The chemical problem at this site was to cover exposed hydrophobic side chains on a helical surface while accommodating the charged and polar groups among them. Burying leucine or isoleucine is generally favorable, but burying a polar group without a partner is costly. The target was a MafI family immunity protein, and the binder was a nanobody with three variable loops, CDR1 to CDR3.

Target sequence: MSDFAIVESLFSRLLSALNGVFSVSEIAEVSEFVDVGEYGLALDTAVDIFVEERKVPEEHVIVLVQSLAIALALPTAEYSERLRAAGRE

Starting nanobody: QVQLQESGGGLVQAGGSLRLSCAASGTIDSFYIMGWYRQAPGKERELVAGIFSSGKTNYADSVKGRFTISRDNAKNTVYLQMNSLKPEDTAVYYCAVIEFPDDDPGGIKLYWGQGTQVTVSS

Co-folded model of the target and the binder:
């Protein structure tokens, strides 16, 4: 599976996991960045929504975000810390 | 079900090396990550290194250039070669497998090993 295919598959999985957690407009916001290949912005947007809207991420969402950061060669600790802080307490 | 067996931890002097192994038994899907997390006392568990079934890897910034993750596909075993060890690398290291099952498009299956202690003395 190519690097592009890995990233696309993981975003599809993340967006599926966010059904019922994000609103339709929030899903669209993330999906629009994925559609144009702005994967870093897509991931940033998803994490920003969790933090700004004070949503509590389930563990599998945190793991999917970490997996995307791995696939994108991005700093993984930054994303998981922001997400865990949003869901802590 | 996937079962994980870690080995290779121990006590080592700063600047030394260790090699961790994690053997996976059972059936693993075709799309997965195997990886290493670590947890130091009073800290949260953090990702150290991961390798996809495709062979793609990534590392925490704190270990880049010092740690190398690799996989033996025939043995379903992942290794973490840890060189130039520092006291701040002291932690319990956990092997993990993350599966992305086709029949659950928004889900994952996550498996953890029992952990192996790595202690780096100055």
């Amino acid at each position: 599976m190519s690097d592009f295919a890995i990233v696309e598959s993981l975003f599809s999985r993340l967006l599926s996991a966010l059904n019922g957690v994000f609103s339709v407009s929030e899903i669209a916001e993330v999906s629009e960045f994925v559609d144009v290949g702005e994967y870093g912005l897509a991931l940033d947007t998803a994490v920003d929504i969790f933090v700004e809207e004070r949503k509590v991420p389930e563990e599998h969402v945190i793991v999917l975000v970490q997996s995307l950061a791995i696939a994108l060669a991005l700093p993984t600790a930054e994303y998981s810390e922001r997400l865990r802080a949003a869901g802590r307490e | 079900q996937v079962q994980l067996q870690e080995s290779g931890g121990g006590l080592v002097q700063a600047g030394g090396s260790l090699r961790l192994s994690c053997a996976a038994s059972g059936t693993i899907d075709s799309f997965y990550i195997m990886g290493w997390y670590r947890q130091a006392p009073g800290k949260e568990r953090e990702l150290v290194a991961g390798i996809f079934s495709s062979g793609k890897t990534n590392y925490a910034d704190s270990v880049k250039g010092r740690f190398t993750i690799s996989r033996d596909n025939a043995k379903n075993t992942v290794y973490l070669q840890m060189n130039s060890l520092k006291p701040e690398d002291t932690a319990v290291y956990y092997c993990a497998v993350i599966e992305f099952p086709d029949d659950d498009p928004g889900g994952i299956k996550l498996y953890w090993g029992q952990g192996t202690q790595v202690t780096v003395s100055s």

Residues are numbered sequentially along each chain, not by an antibody scheme. All structures and binding effects described here were computed, and none was measured in a laboratory. Each variant carried substitutions in the nanobody and was compared with the baseline, the best design up to that point.

## Variant 1

In Phe52Tyr + Asp104Leu + Gly106Asp, the original CDR2 phenylalanine lay against target Ile6, Leu10, Ile70 and Ala71. In CDR3, Asp104 had a backbone hydrogen bond with target Arg13, and Gly106 skimmed the surface nearby. The variant was predicted to bind much more weakly, with no reliable pose. A hydroxyl may suit that hydrophobic patch poorly, though either CDR3 change could also be responsible.

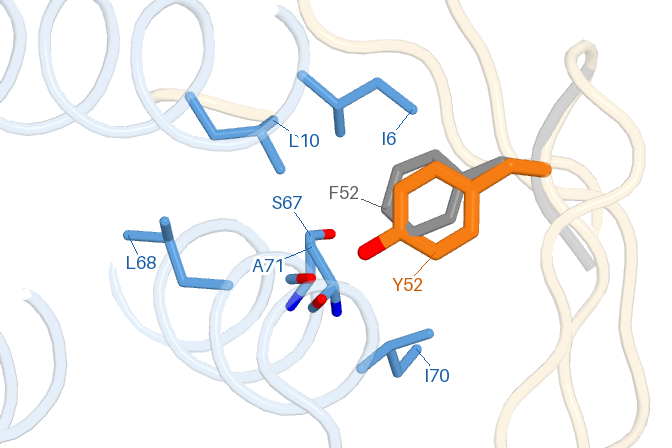
Phe52Tyr overlaid on the baseline pose near target Ile6, Leu10, Ile70 and Ala71, with the old side chain gray, the new one orange and target residues blue. Only one of the repeated predictions is pictured each time, with dashes for its possible hydrogen bonds; some don't hold up in repeat predictions, and the text doesn't count them.

## Variant 2

Phe31Trp + Gly106Pro replaced the same glycine and a CDR1 ring resting on target Met1, Ile6, Ser9 and Leu10. Predicted binding was much weaker, and the complex could not be placed with confidence. Tryptophan may have been too bulky, or proline too restrictive for the loop.

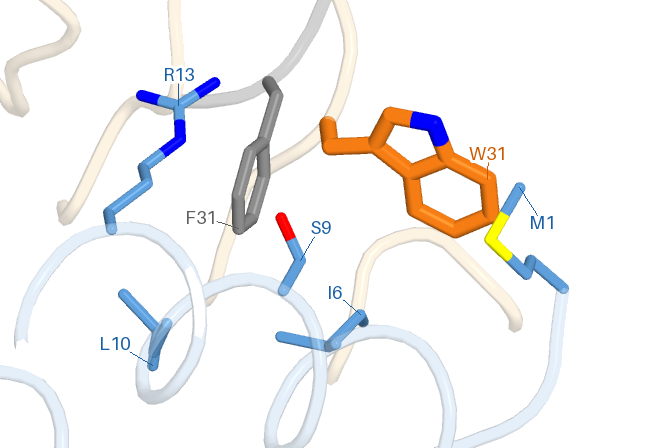
Phe31Trp beside target Met1, Ile6, Ser9 and Leu10.

## Variant 3

Phe31Leu + Thr57Ala + Asn58Ile combined a smaller residue at 31 with changes in CDR2. Thr57 had no persistent contact, while Asn58 touched target Ile70 and hydrogen-bonded to the target backbone at Ala69 and Leu74. This combination was predicted to bind far more weakly and gave no dependable pose. Isoleucine's side chain cannot form hydrogen bonds, a plausible cause.

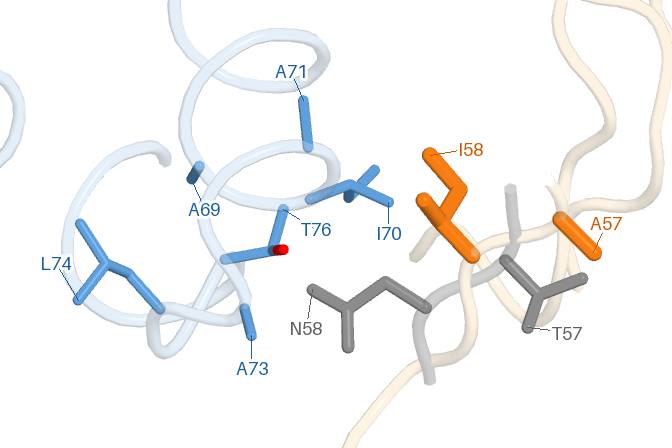
Asn58Ile and Thr57Ala near target Ala69, Ile70 and Leu74.

## Variant 4

Gly106Leu + Leu110Ser altered two CDR3 residues at the fringe: Gly106 brushed target Arg13, Ser16, Ala17, His60 and Leu64, and Leu110 grazed target Val63. Weaker binding was predicted. Leu106 packed against target Ser16 and Ala17, while Ser110 made no lasting contact. The new packing may not have repaid the loss of glycine's flexibility or of the leucine at 110.

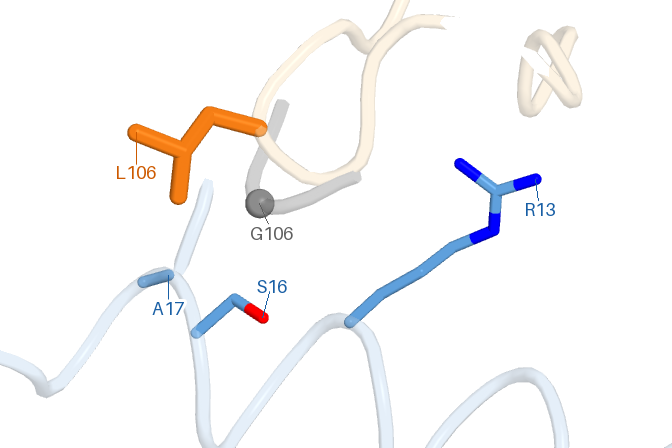
Gly106Leu beside target Arg13, Ser16 and Ala17.

## Variant 5

Gly50Tyr + Ile98Val enlarged a CDR2 residue with no regular contact and shortened a CDR3 residue that lay on target Val63. The pair was predicted to bind much more weakly, and no convincing pose emerged. A ring in place of glycine may have crowded the interface.

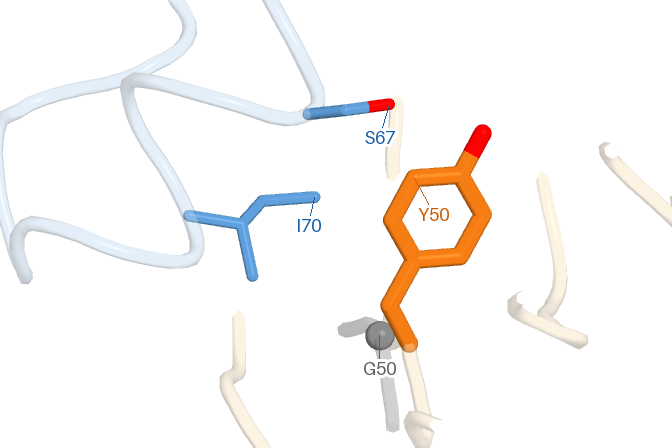
Gly50Tyr near target Ser67 and Ile70.

## Variant 6

Thr57Ala was tested alone, at a position with no steady hold on the target. The variant was predicted to bind more tightly and became the baseline. Ala57 only grazed target Ile70, so the contacts did not explain the gain.

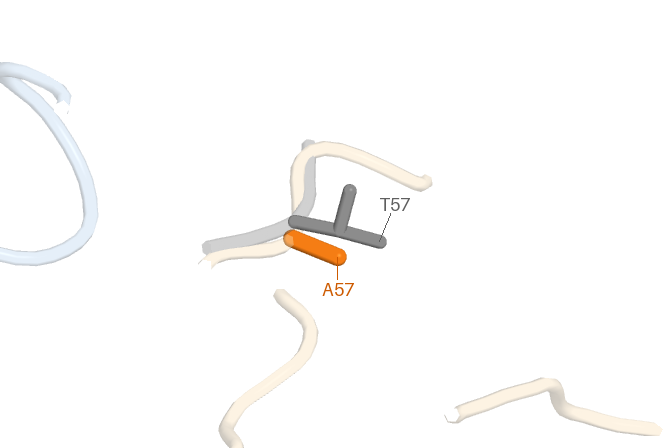
Thr57Ala, with no target residue close enough to be drawn.

## Variant 7

Asp104Arg + Ile108Val changed the aspartate that shared a backbone hydrogen bond with target Arg13 and a CDR3 isoleucine covering target His60, Val63 and Leu64. Binding was predicted to be far weaker, and the pose was unresolved. Placing a positive charge near the target's arginine may have caused repulsion.

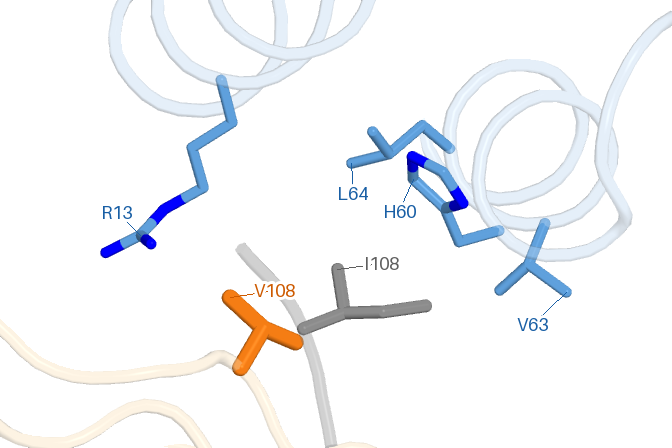
Ile108Val overlaid on the baseline pose near target His60, Val63 and Leu64.

## Variant 8

Phe31Trp + Gly50Lys + Gly107Asn enlarged the ring over target Ile6 and Leu10 and replaced two glycines. Gly50 now brushed target Ile70, and Gly107 had a backbone hydrogen bond with target Arg13. The prediction was for much weaker binding, without a trustworthy pose. Each substitution added bulk, so crowding was possible at any of them.

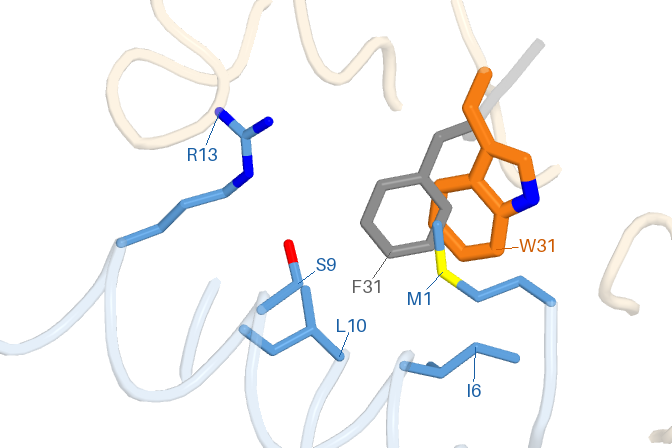
Phe31Trp overlaid on the baseline pose near target Met1, Ile6, Ser9 and Leu10.

## Variant 9

Phe31Lys + Lys56Met + Ile108Arg replaced the residues covering target Ile6 and Leu10 and target Val63 and Leu64, plus a CDR2 lysine lying on target Ala71. This variant was predicted to bind far more weakly and had no well-defined pose. Charges at 31 and 108 were probably costly to bury against hydrophobic side chains.

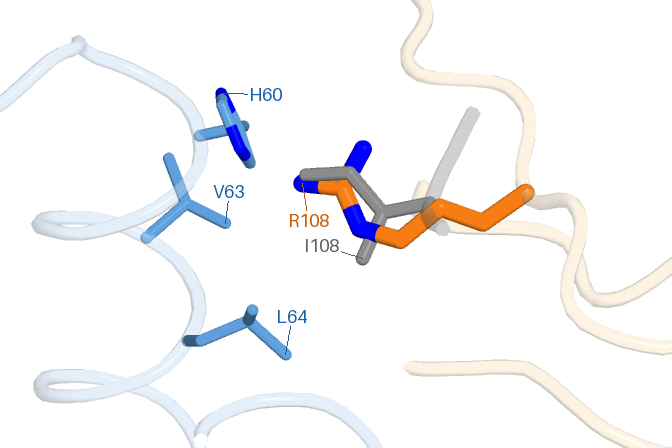
Ile108Arg overlaid on the baseline pose near target His60, Val63 and Leu64.

## Variant 10

Phe31Leu + Lys56Ile put branched aliphatic residues in place of the ring on target Met1, Ile6, Ser9 and Leu10 and the lysine on target Ala71. Tighter binding was predicted, and both joined Ala57 in the baseline. Leu31 packed on target Ile6, and Ile56 on target Asp3. Compact hydrophobic groups may have fitted better, though their contributions could not be separated. With Leu31 and Ala57 both accepted, Asn58Ile became the likeliest liability in variant 3.

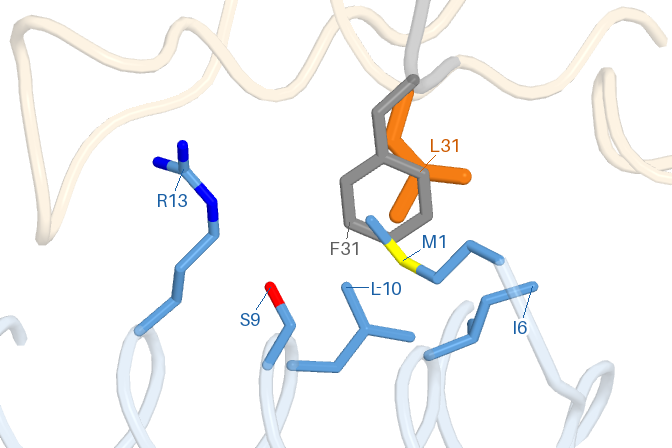
Phe31Leu beside target Met1, Ile6, Ser9 and Leu10.

## Variant 11

Ile56Asn + Gly106Trp + Leu110Gly removed the isoleucine on target Asp3 and altered the fringe residues near target Ser16 and Val63. The design was predicted to bind much more weakly, and its placement was uncertain. Lost hydrophobic packing or a distorted CDR3 could each account for this.

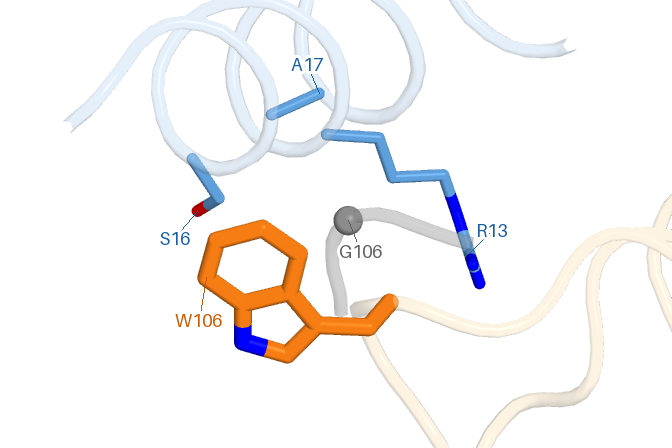
Gly106Trp near target Arg13, Ser16 and Ala17.

## Variant 12

Ser54Asn + Asp104Arg changed a CDR2 serine that lightly touched target Met1 and Ile6, along with the aspartate bonded to target Arg13. Predicted binding weakened. Asn54 hydrogen-bonded to the backbone of target Met1, but Arg104 scarcely reached Arg13. Binder Gly107 also lost its bond to that arginine, although binder Asp102 gained a salt bridge to it. As in variant 7, the charge reversal was a reasonable suspect.

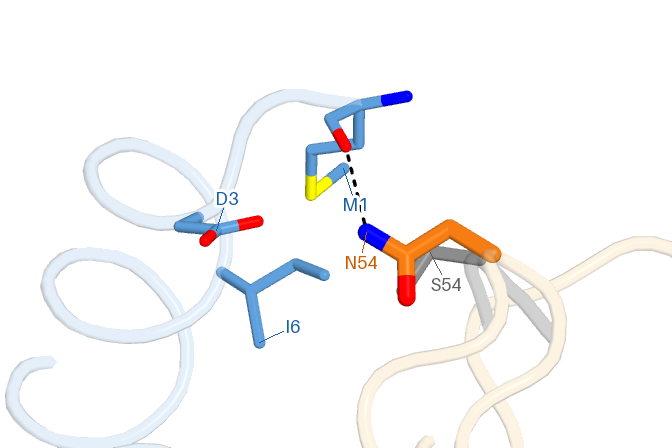
Ser54Asn beside target Met1, Asp3 and Ile6.

## Variant 13

Phe52Trp + Tyr59His + Pro105Lys enlarged the ring on target Ile6, Leu10, Ile70 and Ala71. Tyr59 had only grazed target Thr76, and Pro105 target Arg13 and Ser16. Together the substitutions were predicted to weaken binding greatly. His59 had no stable contact and Lys105 stayed peripheral. Trp52 traded target Ile70 for Ser67, which binder Phe100 no longer covered, suggesting that the larger ring disturbed the central packing.

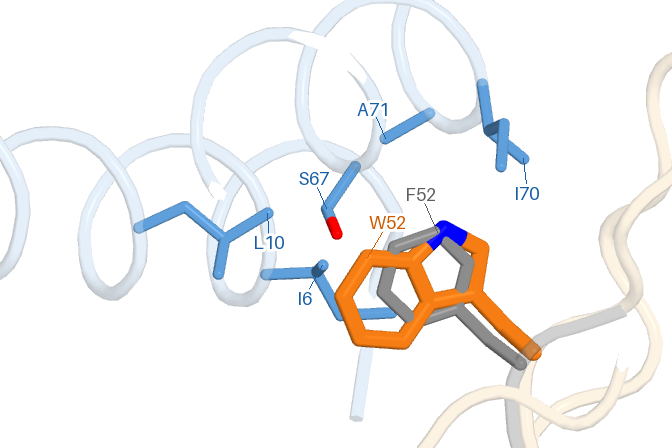
Phe52Trp among target Ile6, Leu10, Ser67, Ile70 and Ala71.

## Variant 14

Pro101Glu replaced a CDR3 proline whose backbone hydrogen-bonded to target Arg13. The variant was predicted to bind more weakly. That bond survived and binder Asp102 gained a salt bridge to Arg13, but binder Asp104 and Gly107 lost their bonds to it, and binder Glu44 lost its salt bridge to target Arg84. Proline's rigidity may have mattered more than an extra negative charge.

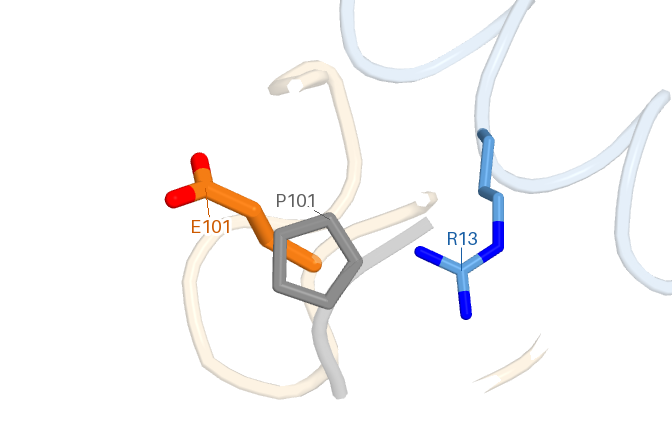
Pro101Glu beside target Arg13.

## Variant 15

Ile56Tyr + Phe100Leu + Ile108Leu changed the isoleucines on target Asp3 and on target His60, Val63 and Leu64, plus the CDR3 ring spanning target Leu10, Arg13, Leu64 and Ser67. Much weaker binding was predicted. Tyr56 lay on target Ala71, Leu100 kept only Leu10 and Arg13, and Leu108 kept only Leu64. Binder Ser54 gained a hydrogen bond to target Asp3, but binder Asn58 lost its bonds to the target backbone. The leucines probably had the wrong shapes to fill this surface.

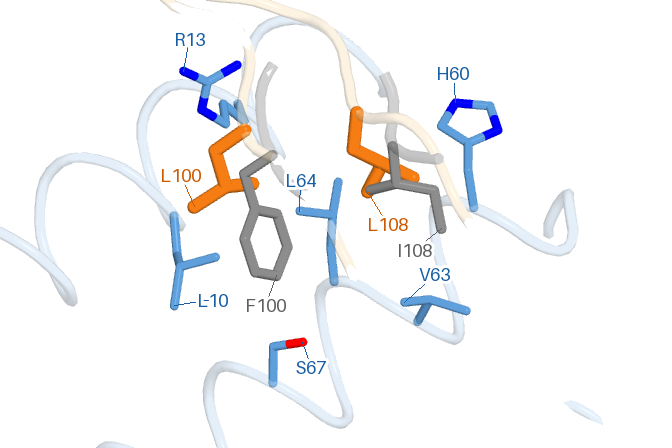
Phe100Leu and Ile108Leu near target Leu10, Arg13, Val63 and Leu64.

## Variant 16

Ser54Asn + Glu99Asp + Ile108Val changed the serine near target Met1 and Ile6, a CDR3 glutamate with no consistent contact, and the isoleucine on target His60, Val63 and Leu64. This set was predicted to bind more tightly and became the baseline. Val108 kept those partners, and Asp99 still had none. Asn54 hydrogen-bonded to target Asp3 and the Met1 backbone and packed on Ile6, while binder Leu31 reached target Leu10. These gains may have outweighed lost bonds to target Arg13 and Arg84, though no substitution was isolated. The result also strengthened the case against Asp104Arg in variants 7 and 12.

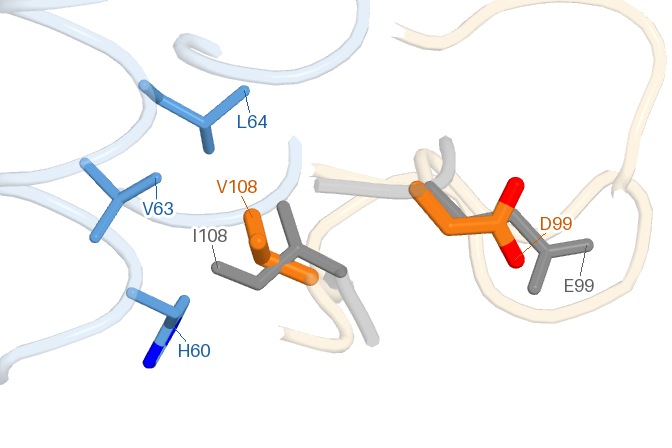
Ile108Val and Glu99Asp, with target His60, Val63 and Leu64.

## Variant 17

Phe52Trp + Ile56Ala + Asp102Gly altered the ring on target Ile6, Leu10, Ile70 and Ala71, the isoleucine now on target Asp3 and Ala71, and an aspartate just brushing target Arg13. Predicted binding fell sharply. Trp52 again exchanged Ile70 for Ser67, Ala56 lost steady contact, and binder Asn54 let go of target Met1. CDR3 regained backbone hydrogen bonds to Arg13, apparently too little to offset poorer CDR2 packing.

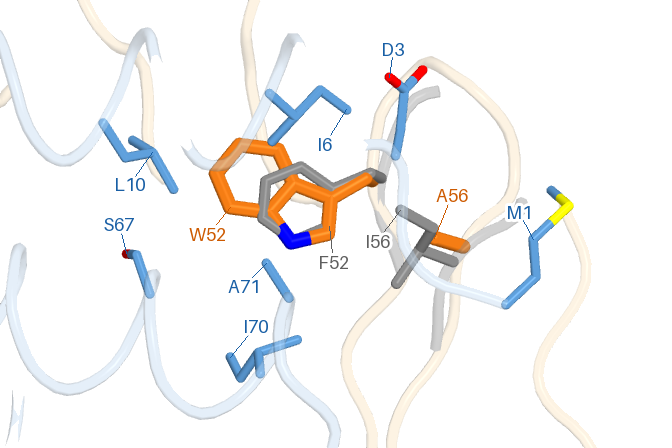
Phe52Trp and Ile56Ala near target Asp3, Ile6, Ile70 and Ala71.

## Variant 18

Leu31Asp + Phe100Tyr + Gly106Ser added polar groups to the leucine position on target Ile6 and Leu10, the ring on target Leu10, Arg13, Leu64 and Ser67, and the fringe glycine. The variant was predicted to bind much more weakly. Tyr100 kept its packing and hydrogen-bonded to target Ser67, and Ser106 met target Ser16 and Ala17. Asp31, however, hardly touched Ile6, and binder Asn54 lost its bond to target Met1. A carboxylate facing the hydrophobic patch was a likely cost.

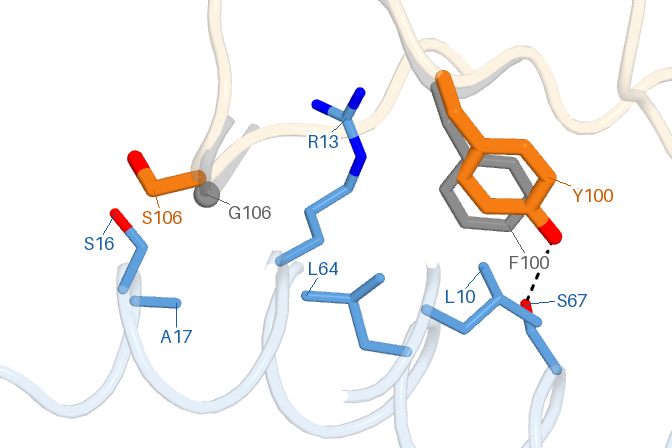
Phe100Tyr and Gly106Ser near target Arg13, Ser16, Ala17 and Ser67.

## What the target wanted

The best design was variant 16, carrying Phe31Leu + Ser54Asn + Lys56Ile + Thr57Ala + Glu99Asp + Ile108Val. It had a confidently modelled interface and was predicted to bind much more tightly than the starting nanobody.

Final nanobody: QVQLQESGGGLVQAGGSLRLSCAASGTIDSLYIMGWYRQAPGKERELVAGIFSNGIANYADSVKGRFTISRDNAKNTVYLQMNSLKPEDTAVYYCAVIDFPDDDPGGVKLYWGQGTQVTVSS

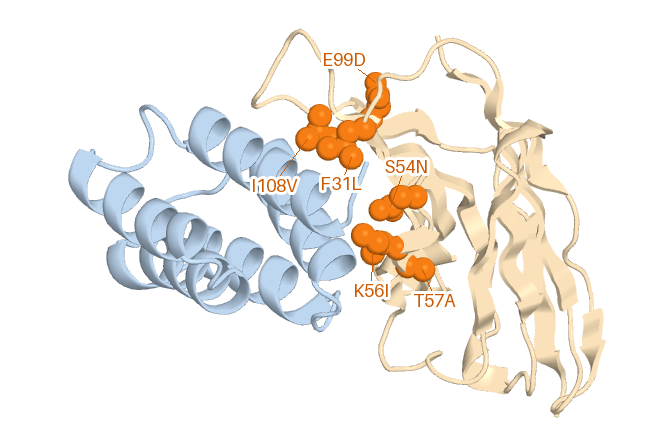
The final complex, with the target pale blue, the binder pale orange and the side chains that differ from the start as orange spheres.

The predictions favored a closely fitted hydrophobic center. Binder Phe52 and Phe100 covered the target surface formed by Ile6, Leu10, Leu64, Ser67, Ile70 and Ala71. Around them, the preferred side chains were aliphatic: leucine at 31, isoleucine at 56 and valine or isoleucine at 108. Binder Ile33, Leu47 and Ile98 completed the packing.

At the rim, the predictions favored neutral hydrogen-bonding groups, with binder Asn54 at target Met1 and Asp3, Asn58 on the target backbone at Ala69 and Leu74, and Tyr37 at target Gln66. Single substitutions supported alanine at 57 and keeping Pro101 beside target Arg13.

The changes to avoid, on evidence mostly from combined substitutions, were charges at 31 or 108, larger rings at 31 or 52, arginine at 104, and replacement of Asn58, Gly50 or Gly106. Extra hydrogen bonds to target Arg13 did not rescue predicted binding when hydrophobic packing was lost.